# Designing a minibinder against a DUF4326 domain-containing protein

The target is a DUF4326 domain-containing protein from Micrococcales.

Target sequence: MTIPQRVQRRRTKGWRMPDNTIYVGRGSKWGNPYTLEIMQKKIDELAGLFETESSISAREMAVEAFRCDMKYGPESAWWWYGPHMKILTALKHLHDLRGKNLACWCPLDQPCHADVLLELANTEGS

Starting binder sequence: GLTLEQELALIDLVMAMADEEATERTIERSIERLREKLSDEEFEEVLAIARRAARKLREERRR

This is the structural model for those sequences.
């Protein structure tokens, strides 16, 4: 058995999508609807509510919101804040991702919703 | 300070508590996630912080 992995899609000349790989970024059925712009606005709203200087980035919050929506649906703290219809689409087609590498533009050393999709699509407890 | 995972769980809880449409089940799940990431002593302190932050956020949204 092979372990599906996250792949960084690149713009460099000569780069091509590996075999057994599905693009899950913006524009696909599985794209994260929580954009960096939306999450930065949320970070700005939260500024000053806690006693500490927050180090959470818009990218980290976007992935967290996606994770919660995908795992908990309407019980997610983010469900009614964001465009949950896009989450429903990703859930409807989640089974297509089983056993596939998942490609997105995000650098591999950065958080990405593709990590969430890898986990959820490949859980053996089905 | 809080770790990244602890801070994310705190934010989730604040979002749930401040959201007028959130169900009791949503809030309970967010609390469980926070409790899993903290010691018992830390949990009570952080929960109090979450409650204060959620109140402030609700007040800001009513402007």

Every structure and binding outcome described here was predicted by computation, and none was measured.

## 1. V14R/E21M

In the starting binder, Val14 on the first helix rested against the target's Phe50, while Glu21, in the following loop, had no steady partner. With V14R/E21M, the design was predicted to bind worse and was dropped. It could not be placed confidently on the target, so its contacts are unknown. A long, charged arginine may fit poorly against Phe50, but the two changes cannot be separated.

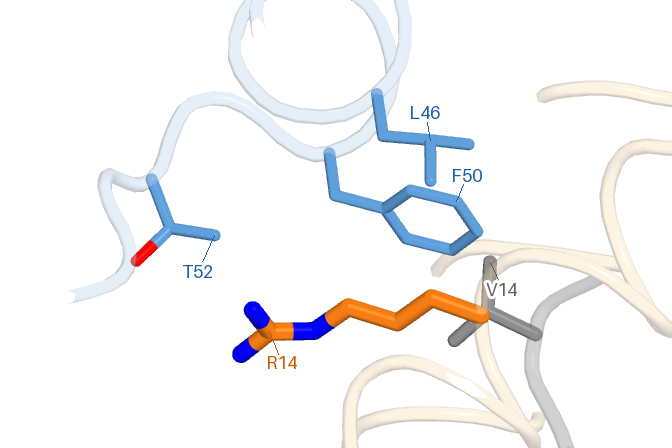
V14R is shown near the target's Leu46, Phe50 and Thr52, with the old side chain gray, the new one orange and target residues blue. Here and below, any dashes link polar atoms that lie close in one sampled model; the description keeps to bonds found in a majority of the models.

## 2. L10Q/E45R

The binder's Leu10, also on the first helix, lay against the target's Phe50, and its Glu45, on the third helix, made no lasting contact. L10Q/E45R came out ahead of the start in the prediction and became the best design so far.

Gln10 kept the Phe50 contact, and Arg45 only grazed the target's Glu51. The binder's Glu7 gained hydrogen bonding to target Ser55, while its Asp12 lost a hydrogen bond to Trp78 and moved away from the like-charged Glu64. Trading a negative charge for a positive one may suit this acidic surface, though neither change was tested alone.

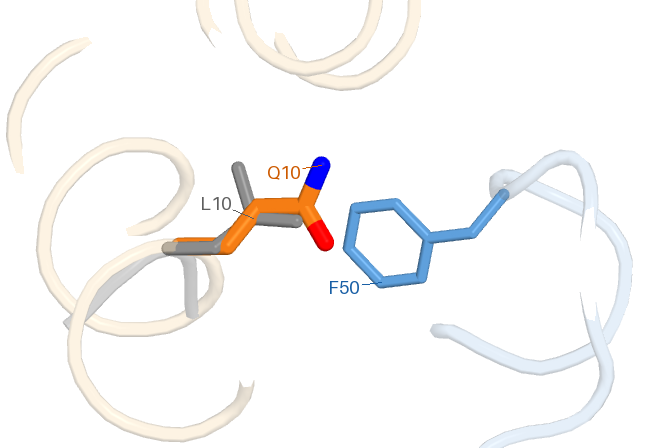
L10Q is shown beside the target's Phe50.

## 3. A53Y

Ala53, on the binder's third helix, sat against the target's Leu49 and Phe50. A53Y was a poorer predicted binder than the best design so far and was not kept. Tyr53 found no steady contact, and the binder's Ile49 and Lys56 lost their packing on target Phe50 and Leu49, respectively. The ring was probably too large for a spot where a methyl group had let the helix lie close.

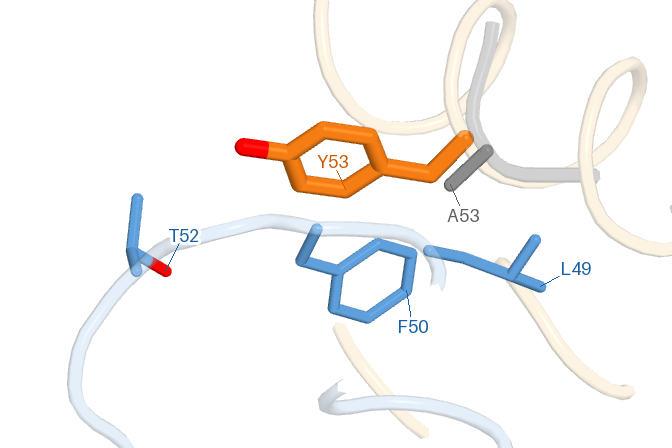
A53Y is shown with the target's Leu49, Phe50 and Thr52.

## 4. E7S/T26V

The binder's Glu7 hydrogen-bonded to the target's Ser54 and Ser55 and leaned on Ile56. Its Thr26, on the second helix, hydrogen-bonded to the backbone of target Glu75 and touched that residue and Ala77. The prediction put E7S/T26V far behind, and it was discarded. No reliable bound arrangement emerged. Serine has much less reach than glutamate, and valine lacks threonine's hydroxyl, so either change could have been responsible.

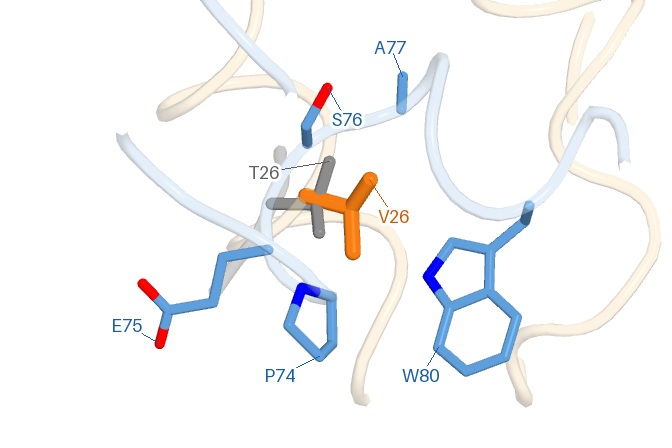
T26V is shown among the target's Pro74, Glu75, Ser76, Ala77 and Trp80.

## 5. T23P/E60R

Neither Thr23, in the binder's loop, nor Glu60, on its third helix, touched the target consistently. T23P/E60R was predicted to bind far better and became the best design so far.

Pro23 settled against the target's Trp80. Arg60 lay along target Leu49 and hydrogen-bonded to the backbone of Glu45 and Ala47. Proline rings pack well on aromatic faces, and arginine can donate hydrogen bonds to carbonyls where glutamate cannot, so both may have helped. The gain came even though the binder's Glu7 and Thr26 lost their bonds to target Ser55 and Glu75, and its Asp12 returned to Glu64 and Trp78.

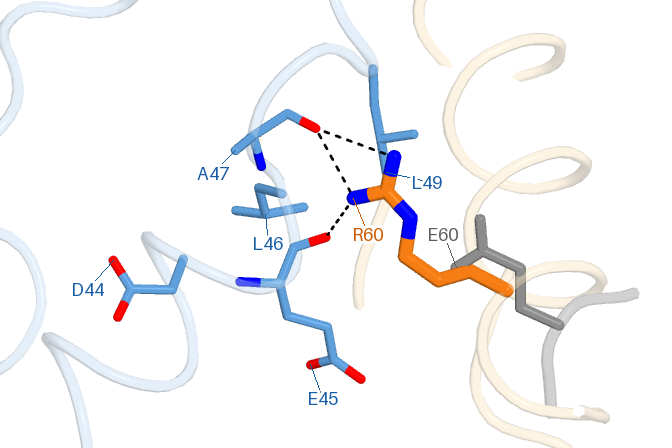
E60R is shown with the target's Asp44, Glu45, Leu46, Ala47 and Leu49.

## 6. M15Q/A16V

On the binder's first helix, Met15 nestled against the target's Lys42, Trp78 and Tyr81, and Ala16 touched Ala77. M15Q/A16V left predicted binding about the same and was not adopted. Gln15 kept the aromatic contacts and hydrogen-bonded to Lys42, while Val16 stayed on Ala77. Glutamine is close to methionine in length, which may explain why it could fill the same space.

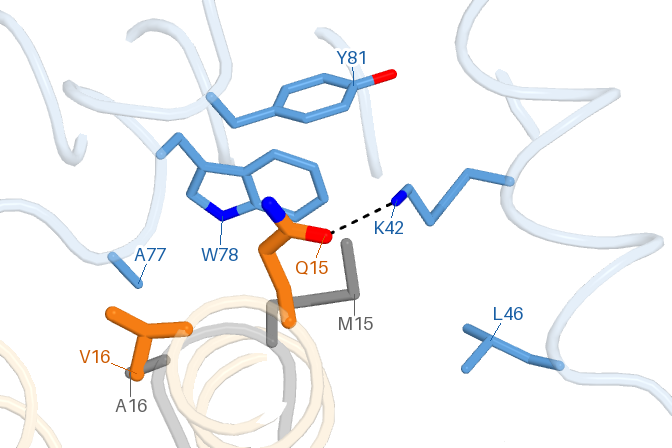
M15Q/A16V is shown with the target's Lys42, Leu46, Ala77, Trp78 and Tyr81.

## 7. E7K/Q10L

The binder's Glu7 now touched only the target's Ile56, and Gln10 lay on Phe50. E7K/Q10L came out roughly level in the prediction, so the best design so far stood. Lys7 and Leu10 kept the same partners, suggesting that the carbon portions of these side chains mattered more than their charge or polarity.

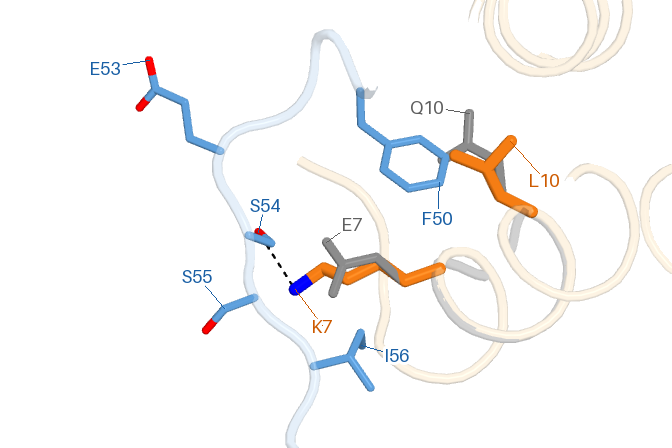
E7K/Q10L is shown near the target's Phe50, Ser54, Ser55 and Ile56.

## 8. A22V

Ala22, in the binder's loop, only brushed the target's Trp80. A22V was a better predicted binder and was carried forward. Val22 packed against Trp80 alongside Pro23, and its extra methyl groups probably covered more of the indole ring. The binder's second helix also adjusted: Thr26 reached target Ser76, and Arg33 exchanged a salt bridge with Glu64 for a hydrogen bond to the Glu75 backbone.

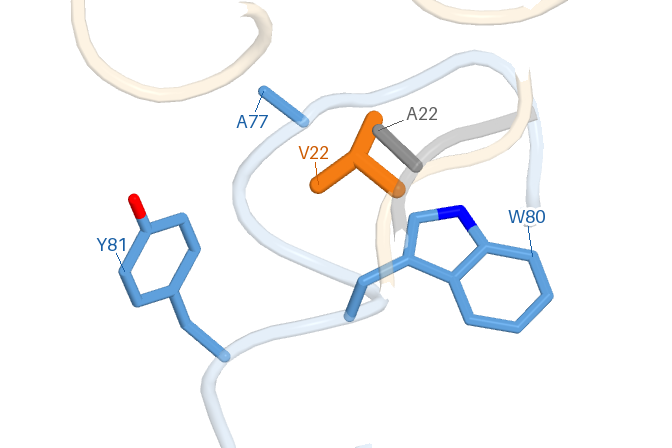
A22V is shown with the target's Ala77, Trp80 and Tyr81.

## 9. T26I/I49M

The binder's Thr26 now hydrogen-bonded to the target's Trp80 and the Pro74 backbone while touching Glu75 and Ser76. Its Ile49, on the third helix, rested on target Glu51. T26I/I49M was predicted to bind much worse and was set aside.

Ile26 packed against Glu75, Ala77 and Trp80 without hydrogen bonding, Met49 hardly reached Glu51, and the binder's Arg61 lost hold of target Tyr81. Together with design 4, this pointed to a role for the threonine hydroxyl, although both designs carried a second change.

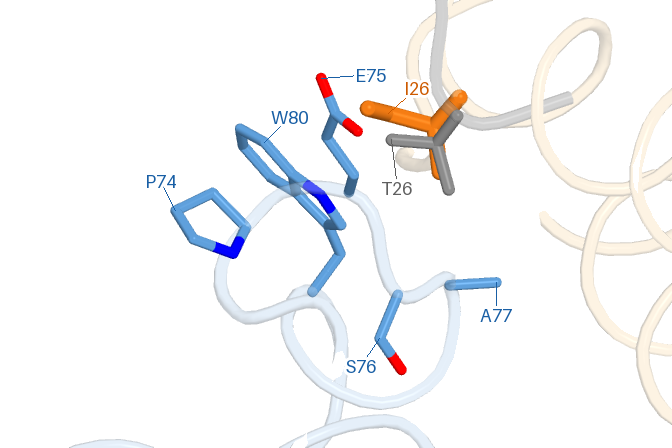
T26I is shown among the target's Pro74, Glu75, Ser76, Ala77 and Trp80.

## 10. Q10I

Q10I altered only the binder's Gln10, which lay against the target's Phe50. This design fell far behind in the prediction and was dropped. Ile10 still touched Phe50, but the binder's Ile49 lost target Glu51 and its Arg61 lost Tyr81. Since leucine had been tolerated here, greasiness was an unlikely cause. Isoleucine's branch next to the backbone may have shifted the helices, though the contacts did not fully explain so large a loss.

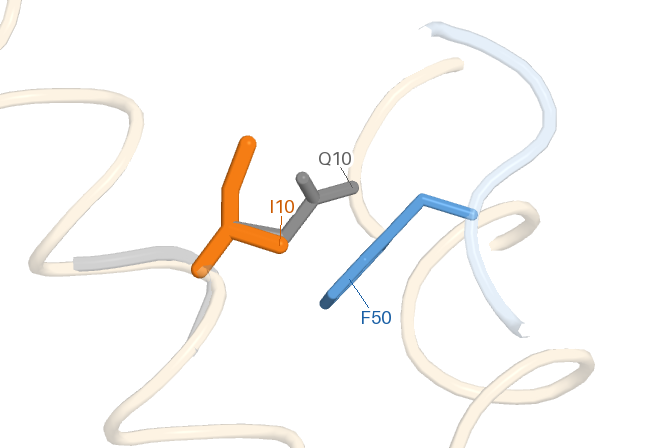
Q10I is shown beside the target's Phe50.

## 11. Q10M/E21L

Q10M/E21L replaced the binder's Gln10, on the target's Phe50, and its Glu21, which skimmed Trp80. Predicted binding was essentially unchanged, and neither change was kept. Met10 held the Phe50 contact, and Leu21 remained at the fringe of Trp80. Like glutamine and leucine, methionine has no branch next to the backbone, consistent with shape being what counted at position 10.

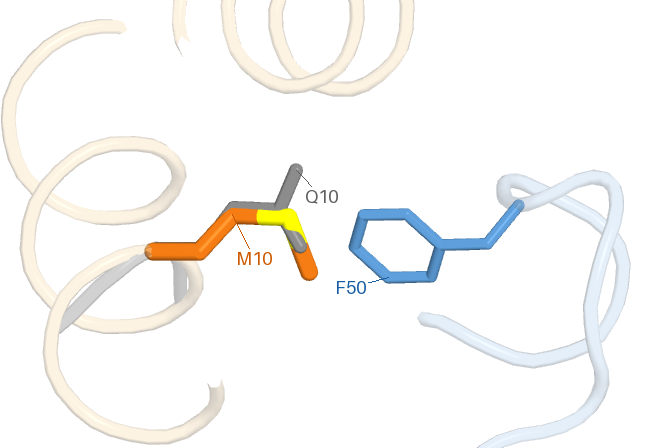
Q10M is shown beside the target's Phe50.

## 12. E7Q

E7Q removed the charge from the binder's Glu7, which leaned on the target's Ile56. The design was predicted to bind about as well as the best design so far, which stayed in place. Gln7 made the same contact. As with lysine earlier, a long side chain seemed sufficient whatever its charge.

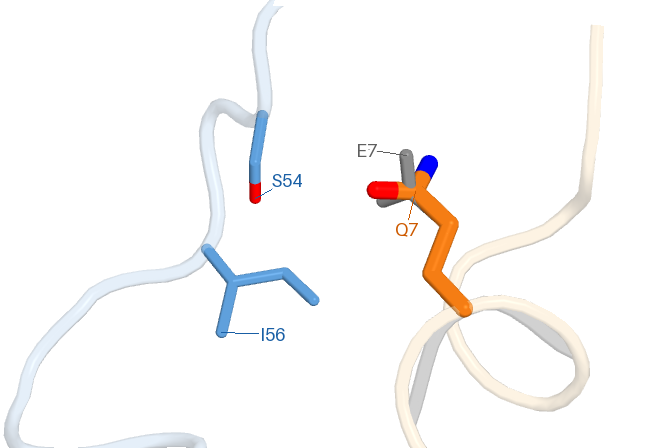
E7Q is shown with the target's Ser54 and Ile56.

## 13. D19M

Asp19, in the binder's loop, touched the target's Tyr81. D19M came out neither ahead nor behind in the prediction and was not retained. Met19 reached Trp80 as well as Tyr81. The added contact may have offered little because the binder's Val22 and Pro23 already covered Trp80.

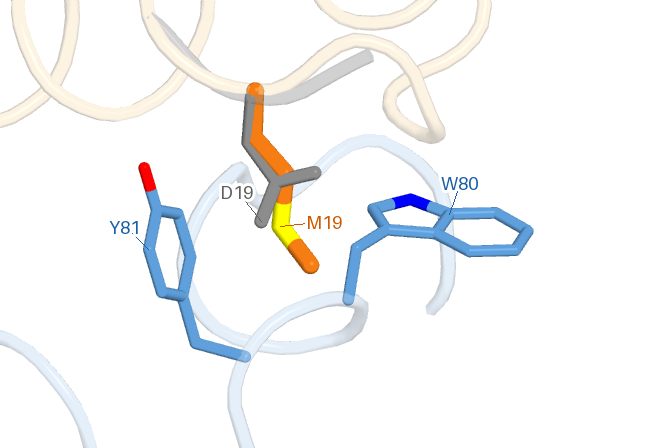
D19M is shown with the target's Trp80 and Tyr81.

## 14. R33G

Arg33, on the binder's second helix, lay against the target's Tyr72 and hydrogen-bonded to the Glu75 backbone. R33G was a far poorer predicted binder and was discarded. Gly33 made no steady contact. Losing the packing, the hydrogen bond and a positive charge near an acidic surface probably all hurt, and glycine may also have loosened the helix.

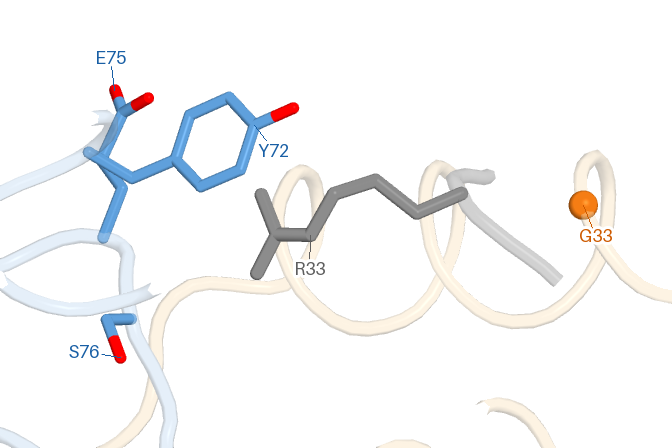
R33G is shown with the target's Tyr72, Glu75 and Ser76.

## 15. R25N

The binder's Arg25, early in the second helix, formed a salt bridge with the target's Glu75. R25N made little difference to predicted binding and was not adopted. Asn25 scarcely reached Glu75, and the binder's Arg29 lost its salt bridge to that residue too. These charge pairs apparently added little, perhaps because water competes well for them.

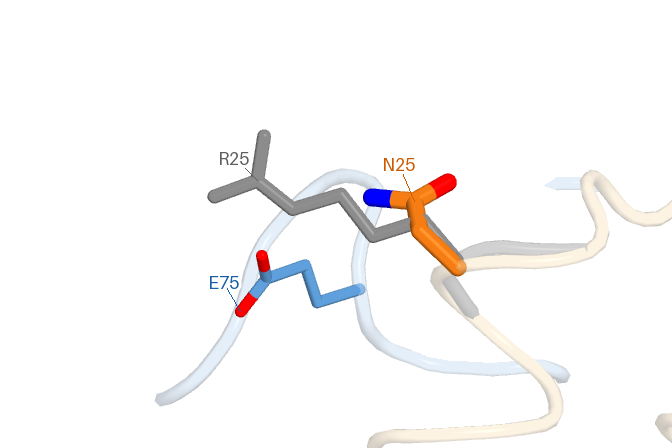
R25N is shown beside the target's Glu75.

## 16. S30T/R33W

The binder's Ser30 lightly touched the target's Glu75, while Arg33 held Tyr72 and the Glu75 backbone. With S30T/R33W, the design was predicted to bind far worse and was dropped. Thr30 remained marginal, and Trp33 kept the Tyr72 packing but lost the hydrogen bond. Read alongside R33G, this suggested that bulk could not replace arginine's charged, hydrogen-bonding tip, although S30T may have contributed.

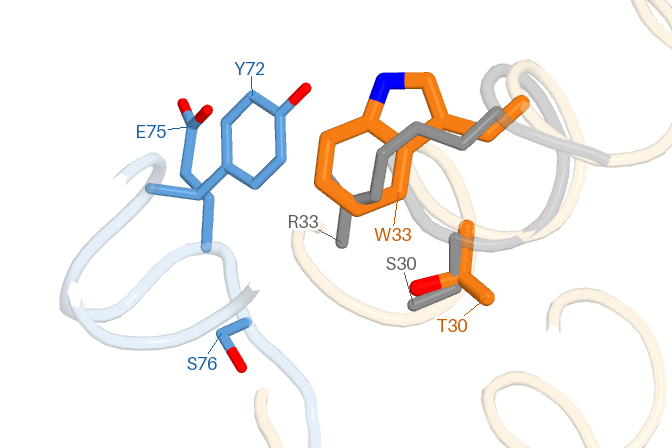
S30T/R33W is shown with the target's Tyr72, Glu75 and Ser76.

## The best design

Design 8 was the best overall. It carried L10Q/A22V/T23P/E45R/E60R and was predicted to bind far better than the start, with a confidently modelled interface.

Final binder sequence: GLTLEQELAQIDLVMAMADEEVPERTIERSIERLREKLSDEEFERVLAIARRAARKLRERRRR

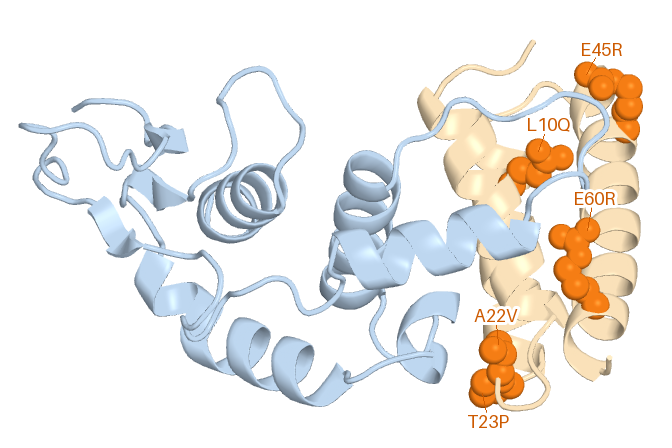
The final complex is shown with the target pale blue, the binder pale orange and the side chains that differ from the start as orange spheres.

## What this target wants from a binder

The predictions favored close packing on the target's Leu49 and Phe50, supplied by binder positions 10, 11, 14 and 53. Position 53 did better with alanine than with tyrosine. Position 10 accepted glutamine, leucine or methionine but not isoleucine, and Val14 is best left nonpolar on the limited evidence available.

At the target's Trp80, the predictions favored compact nonpolar residues: Val22, which helped on its own, and Pro23, which arrived together with Arg60. They also favored side chains that hydrogen-bond to the target's backbone, namely Thr26, Arg33 and Arg60. Arg33 had the most direct support, since the other two were changed only in pairs.

Binder positions 7, 15, 16, 19, 21 and 25 tolerated some substitution without predicted gain, and the salt bridges to target Glu75 appeared dispensable. The predictions argued against bulk at 53, isoleucine at 10, glycine or tryptophan at 33 and, less certainly, loss of the hydroxyl at 26.